Side-chain edits in a minibinder against bacterial serine acetyltransferase

The starting design was an 81-residue helical minibinder, modelled against a mostly helical surface of bacterial serine acetyltransferase.

Target sequence: MKLYRFFLRSLSEELIFLIRLMQRFNQNIERYKDSKFLRKINSLLVFLLHKRIFRKFACDITPSCKLGNVVFRHPTGIVIGGGAVLADGVIIHQNVTFGALRFDEKEKRGIPCQQIVGQDTIIGCGAKVLGDITIGKNCIIGANAVVTKDVPDGTTVVGFNTFIYK

Starting binder sequence: MSDDQLENKFYMYALYIGEEIIEGADNGVEPEDNPAYKFAEMIFDVMEEYKDSDDMNEVFRALEEVGFYEEFEEYLEEKEQ

A model of the two together, with the target as the first chain:
Amino acid sequence: MKLYRFFLRSLSEELIFLIRLMQRFNQNIERYKDSKFLRKINSLLVFLLHKRIFRKFACDITPSCKLGNVVFRHPTGIVIGGGAVLADGVIIHQNVTFGALRFDEKEKRGIPCQQIVGQDTIIGCGAKVLGDITIGKNCIIGANAVVTKDVPDGTTVVGFNTFIYK
Amino acid sequence: MSDDQLENKFYMYALYIGEEIIEGADNGVEPEDNPAYKFAEMIFDVMEEYKDSDDMNEVFRALEEVGFYEEFEEYLEEKEQ
Repeated sequence: MKLYRFFLRSLSEELIFLIRLMQRFNQNIERYKDSKFLRKINSLLVFLLHKRIFRKFACDITPSCKLGNVVFRHPTGIVIGGGAVLADGVIIHQNVTFGALRFDEKEKRGIPCQQIVGQDTIIGCGAKVLGDITIGKNCIIGANAVVTKDVPDGTTVVGFNTFIYK
Repeated sequence: MSDDQLENKFYMYALYIGEEIIEGADNGVEPEDNPAYKFAEMIFDVMEEYKDSDDMNEVFRALEEVGFYEEFEEYLEEKEQ
């Protein structure tokens, strides 16, 4: 039964499963803070799962990020930093990054950046969501968009080409 | 076994061992009554010996050399009975 179920599991379902398992063990480190041994075993499991996710999917998912019932589509090349907070129904395509913005005022002071993404928002492939920002619900973030400012609910953000003629 | 086979088995066995220890602790099982602690200690001892290595395959091969895989597989067979 276990092998049969694994064979039928999509790559996206497998990625979510591994992330949830890693996050469970990461939460256990605080849950068992009074036992050095239990902290060590949970830390080992977080390390192994983080490495497995990276090796198999080319995804770098920080254990402390906060994910609702999200959907990964083409689950590869995704980077999610520890300050990300993604609500239910968020769809994340390949090669998306949630991370710090080097020029962010909070980053300069050593304050962690947080990317908050509202319910049912779609993040197009290759999009970069950087800095201390909030993206509203029901947004569409276009492919390869670089989002460094807050996005109101229901907004579509697109990337633009700049043509340089010879 | 190849380095990839050792790594895959280690991953699966470490997860099994960790879950057994965590479940036992949650259910009030003392460490002395939980055989999984022996295997976790074998893992930690080898990792400490190789703490300065930047090649995890040395850890996997060392675990094979000390009999970790064989002993754990025997434990799993006995437990299934």

Binder helix 1 laid F10, Y11, L15, I21, I22 and A25 along a hydrophobic strip that included target F25, F37, L38, L45 and L48. Binder E7, E19 and D26 formed salt bridges with target R55, R24 and R31, respectively. Helix 2 lay alongside, with its F44 against target F37, K40, I41 and L44.

All structures and outcomes here were computed, and none was measured in an experiment. Each variant was compared with its parent, the best design up to that point.

F44E, in helix 2, was predicted to weaken binding greatly. The glutamate formed a salt bridge with target K40 but gave up the ring's hydrophobic packing, and binder I21 and A40 lost contact with target F37. An ion pair apparently could not replace that nonpolar surface.

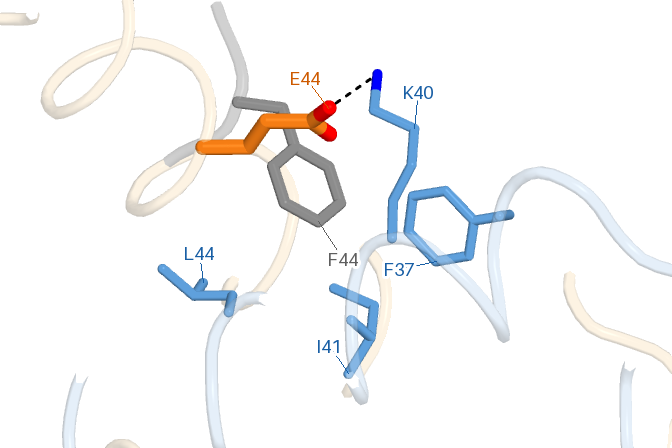
F44E is shown with target F37, K40, I41 and L44, with the old side chain gray, the new one orange and target residues blue. In every panel, a dashed line is a polar contact in that particular model; the text goes by what most predictions agree on, which may be fewer bonds.

F44A was strongly disfavored by the calculation. The variant could not be placed reliably on the target, plausibly because a methyl group cannot span the patch that phenylalanine had covered.

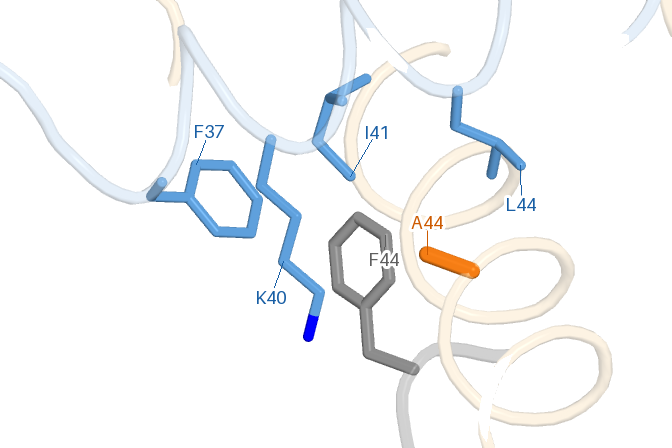
F44A is shown with target F37, K40, I41 and L44.

A14K, in helix 1, was expected to hurt badly. The alanine had only grazed target L45 and L48, and with lysine no dependable binding arrangement emerged. A long, charged side chain probably fits poorly beside these leucines.

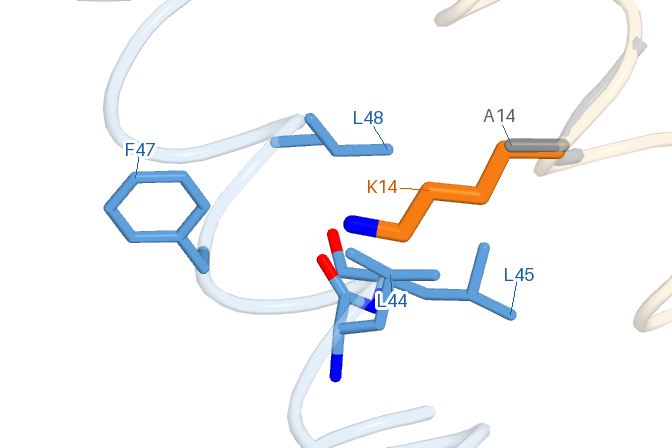
A14K is overlaid on the parent's pose, beside target L44, L45, F47 and L48.

E7L/F44Y was computed to be highly unfavorable. Leucine removed the helix 1 charge that had paired with target R55, while tyrosine added a hydroxyl at a largely nonpolar patch. The resulting pose was uncertain, and neither edit can be blamed alone.

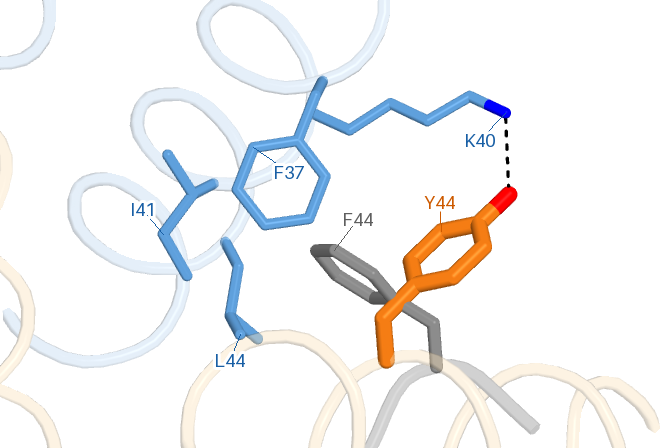
F44Y is shown with target F37, K40, I41 and L44.

A25E, in helix 1, left predicted binding about the same. Packing against target L38 gave way to salt bridges with target R24 and R31 and a hydrogen bond to N28. The binder shifted, rearranging its hydrophobic contacts and losing the bridge from its D26 to target R31. Gains and losses seem to have cancelled, and the edit was not kept.

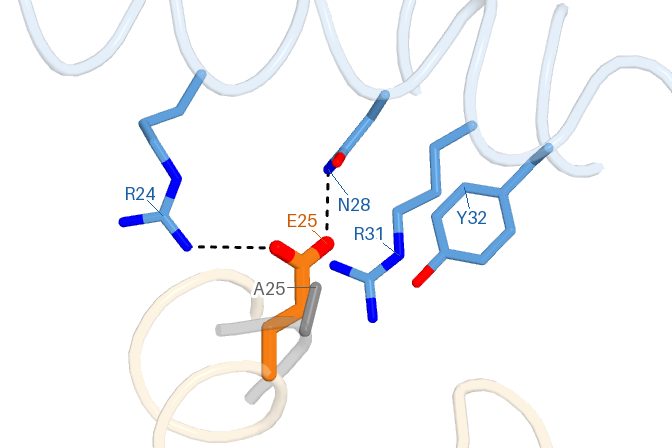
A25E is shown with target R24, N28, R31 and Y32, with the parent overlaid on the new pose.

D26L, at the next position, was predicted to weaken binding. Aspartate had made a salt bridge with target R31 and a hydrogen bond to target Y32. Leucine merely rested against Y32, and binder I22 lost its contact with that ring, suggesting that this edge of the site prefers a polar partner.

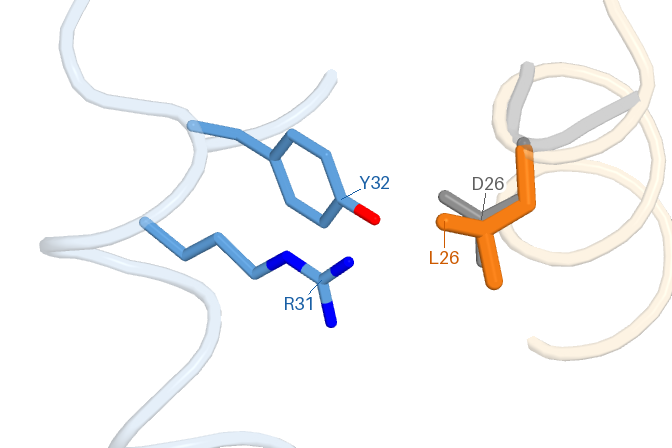
D26L is shown with target R31 and Y32.

The calculation strongly disfavored G18I. The helix 1 glycine had made only glancing contact with target I41 and L45, and the variant had no trustworthy placement. A position with few contacts may simply have no room for a side chain.

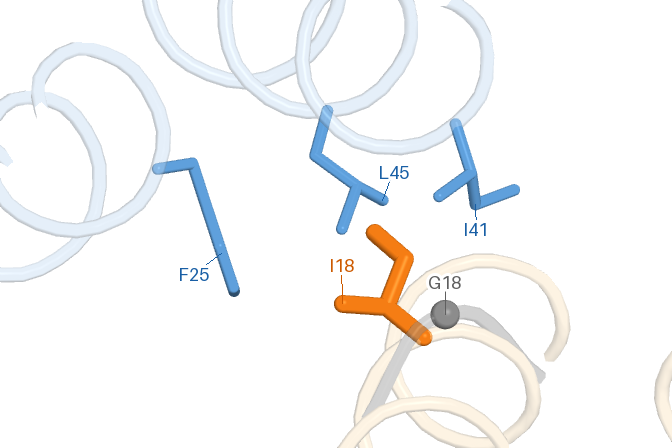
G18I is overlaid on the parent's pose, beside target F25, I41 and L45.

E7D/I22K was expected to hurt severely. Within helix 1, it shortened the acid that had reached target R55 and replaced the isoleucine lying against target F25 and Y32. No reliable complex emerged. A positive charge at that aromatic patch, near target R31, may be costly, although the lysine was not tested alone.

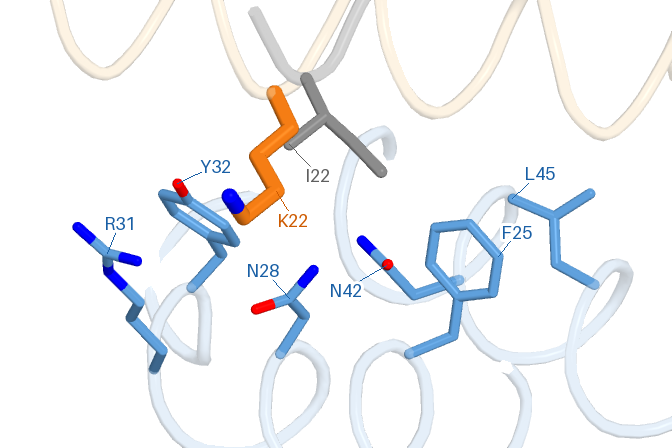
I22K is shown with target F25, N28, R31, Y32, N42 and L45.

G18W was computed to be very unfavorable. Where glycine had sat lightly against target I41 and L45, tryptophan left the binder without a well-defined pose. Together with G18I, this suggests that bulk here prevents the helices from approaching closely.

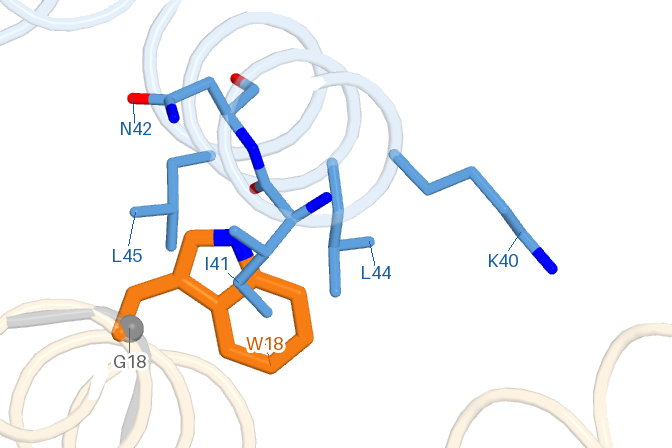
G18W is overlaid on the parent's pose, beside target K40, I41, N42, L44 and L45.

E7D/F44V was predicted to weaken binding sharply. Aspartate preserved the bridge to target R55, but valine only brushed target K40 and I41 and no longer reached F37 or L44. Binder I21 also lost target F37, while binder M12 gained target F7. The missing ring is the likelier cause, given the single edits at position 44.

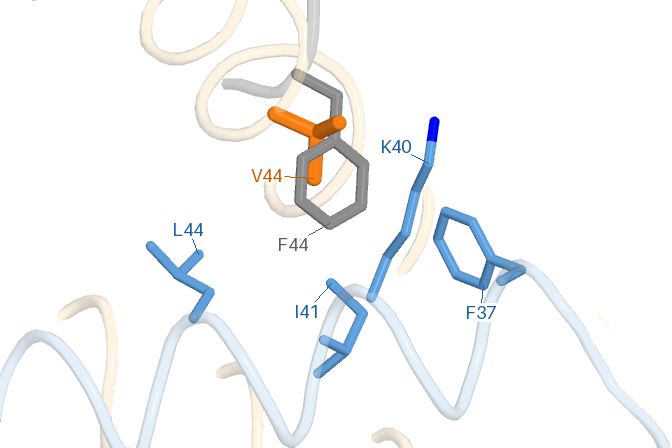
F44V is shown with target F37, K40, I41 and L44.

Y11L/L15M, in helix 1, was favored by the calculation and became the parent. Leucine retained the tyrosine's packing against target L48 and R52, while position 15 moved from target F25 and L45 to L21 and L49. These aliphatic side chains may fit the leucine-rich surface better, but their contributions cannot be separated.

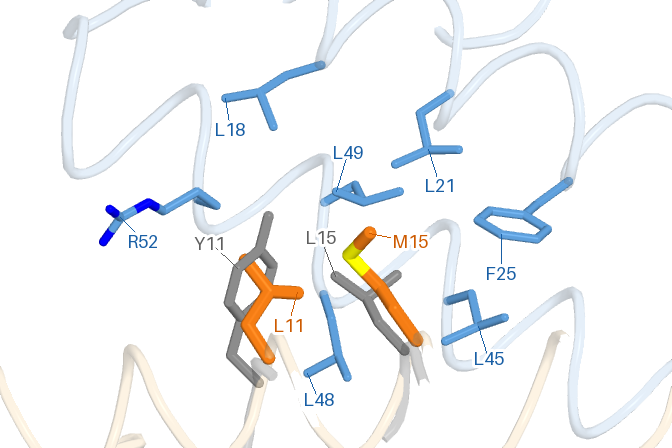
Y11L/L15M is shown with target L18, L21, F25, L45, L48, L49 and R52.

M15V was predicted to strengthen binding further and was carried forward with L11. Valine kept target L21, gave up L49 and picked up F6 and F25. Binder M12, Y13 and E19 also gained contacts with target F7, L3 and R5, respectively, the last a salt bridge. The compact side chain may have let the target's N-terminal segment settle against helix 1.

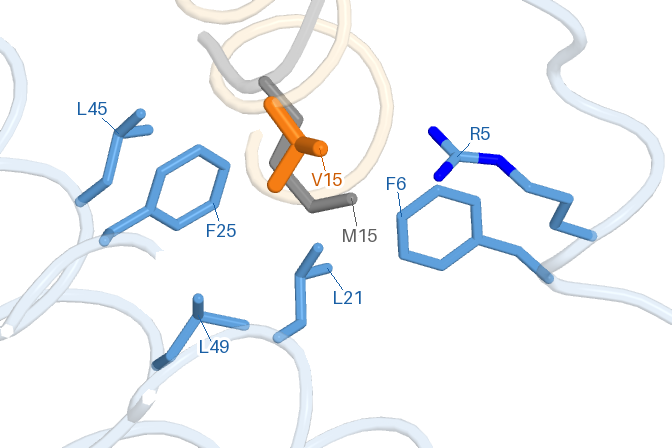
M15V is shown with target R5, F6, L21, F25, L45 and L49.

N8W, in helix 1, was computed to be roughly neutral and was not retained. It exchanged a hydrogen bond to target R52 for packing against target F6, E14, F17 and L18. Binder D4 gained salt bridges, but binder M12 and V15 lost contacts around target F6, so the new interactions may only have offset the old.

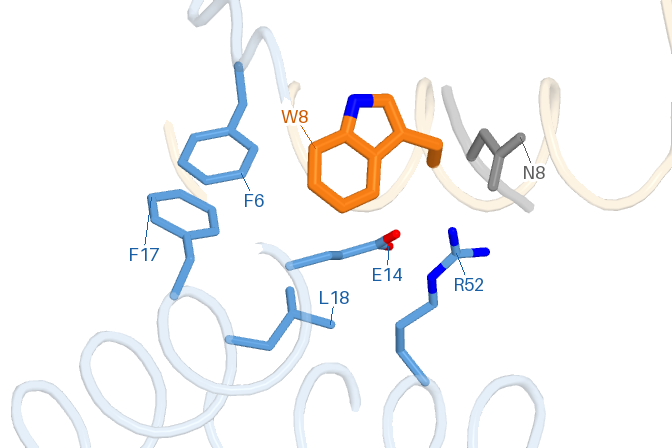
N8W is shown with target F6, E14, F17, L18 and R52.

Y13W/A14M, also in helix 1, was heavily disfavored by the calculation. Methionine packed against target L44 and L48, but tryptophan lost the tyrosine's hold on target L3 and found no stable partner. The recently gained contacts with target F7 and R5 disappeared too. Either crowding at position 14 or disruption at position 13 could be responsible.

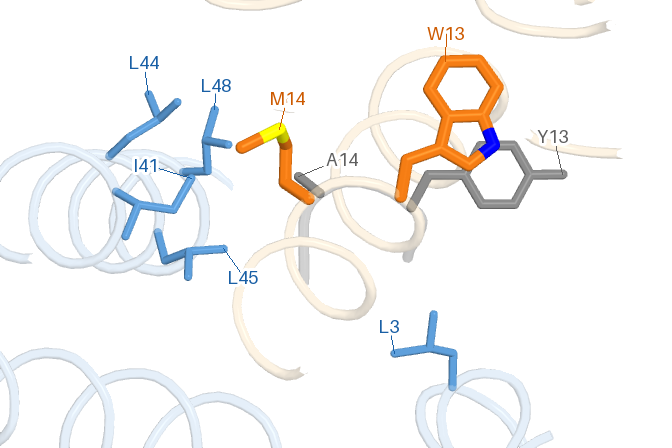
Y13W/A14M is shown with target L3, I41, L44, L45 and L48.

L63A, in helix 3, was expected to help, and this variant became the parent. Neither side chain made lasting contact with the target. Elsewhere, binder N8 gained target F7 and binder M12 gained target L3 and Y4, while some packing against target F6 and L49 was lost. These contacts do not clearly explain the result, which may be indirect.

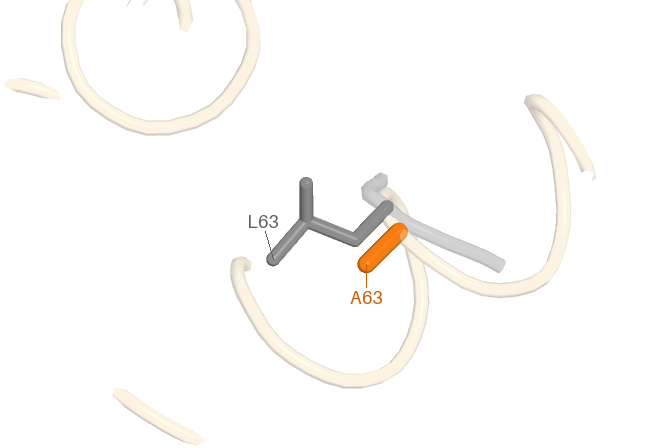
L63A is shown with no target residue near enough to draw.

A14T made little difference to predicted binding, so the parent stayed. Threonine packed against target L48, which alanine had only skimmed. This helix 1 position seems to tolerate a modest increase in size without benefiting from it.

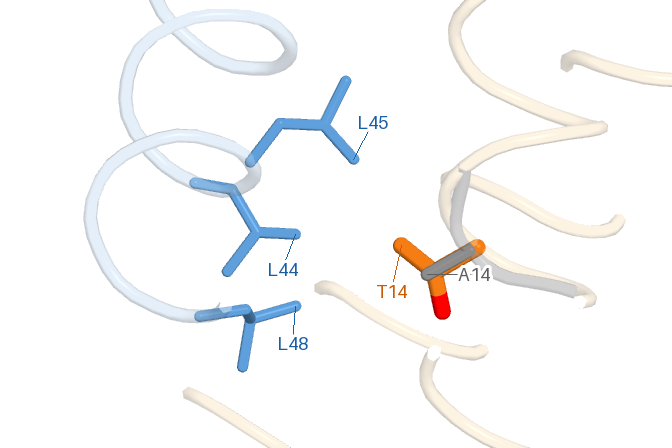
A14T is shown with target L44, L45 and L48.

The best design overall carried Y11L/M15V/L63A along the series, a net change of Y11L/L15V/L63A. It was computed to be far more favorable than the start, with a confidently predicted interface.

Final binder sequence: MSDDQLENKFLMYAVYIGEEIIEGADNGVEPEDNPAYKFAEMIFDVMEEYKDSDDMNEVFRAAEEVGFYEEFEEYLEEKEQ

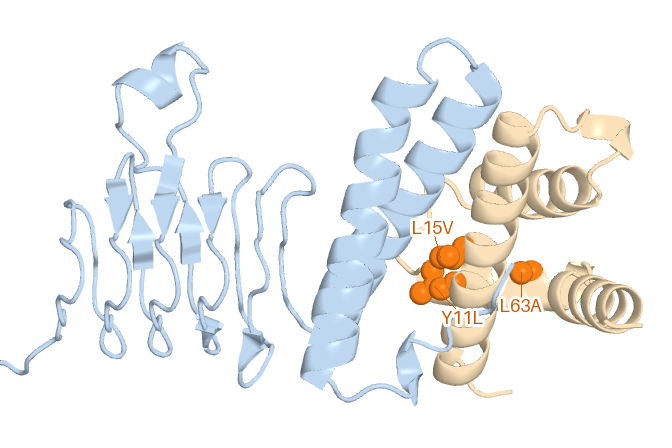
The final complex is shown with the target pale blue, the binder pale orange and side chains that differ from the start as orange spheres.

Against this target, the predictions favor a closely fitted hydrophobic face with polar edges. On the binder, that means phenylalanine at 44 for the patch around target F37 and I41, leucine at 11 together with valine at 15, and probably a hydrophobic residue at 22. Binder M12, Y13 and Y16 cover the target's N-terminal segment in the final model. At the edges, the binder's acidic E7 meets target R52 and R55, and its D26 hydrogen-bonds to target Y32. Away from the interface, alanine is preferred to leucine at binder position 63.

The predictions also favor keeping binder positions 18 and 14 small, with glycine at the former and alanine or threonine at the latter. They argue against bulk at 18, lysine at 14, leucine at 26, and small or acidic replacements for the ring at 44.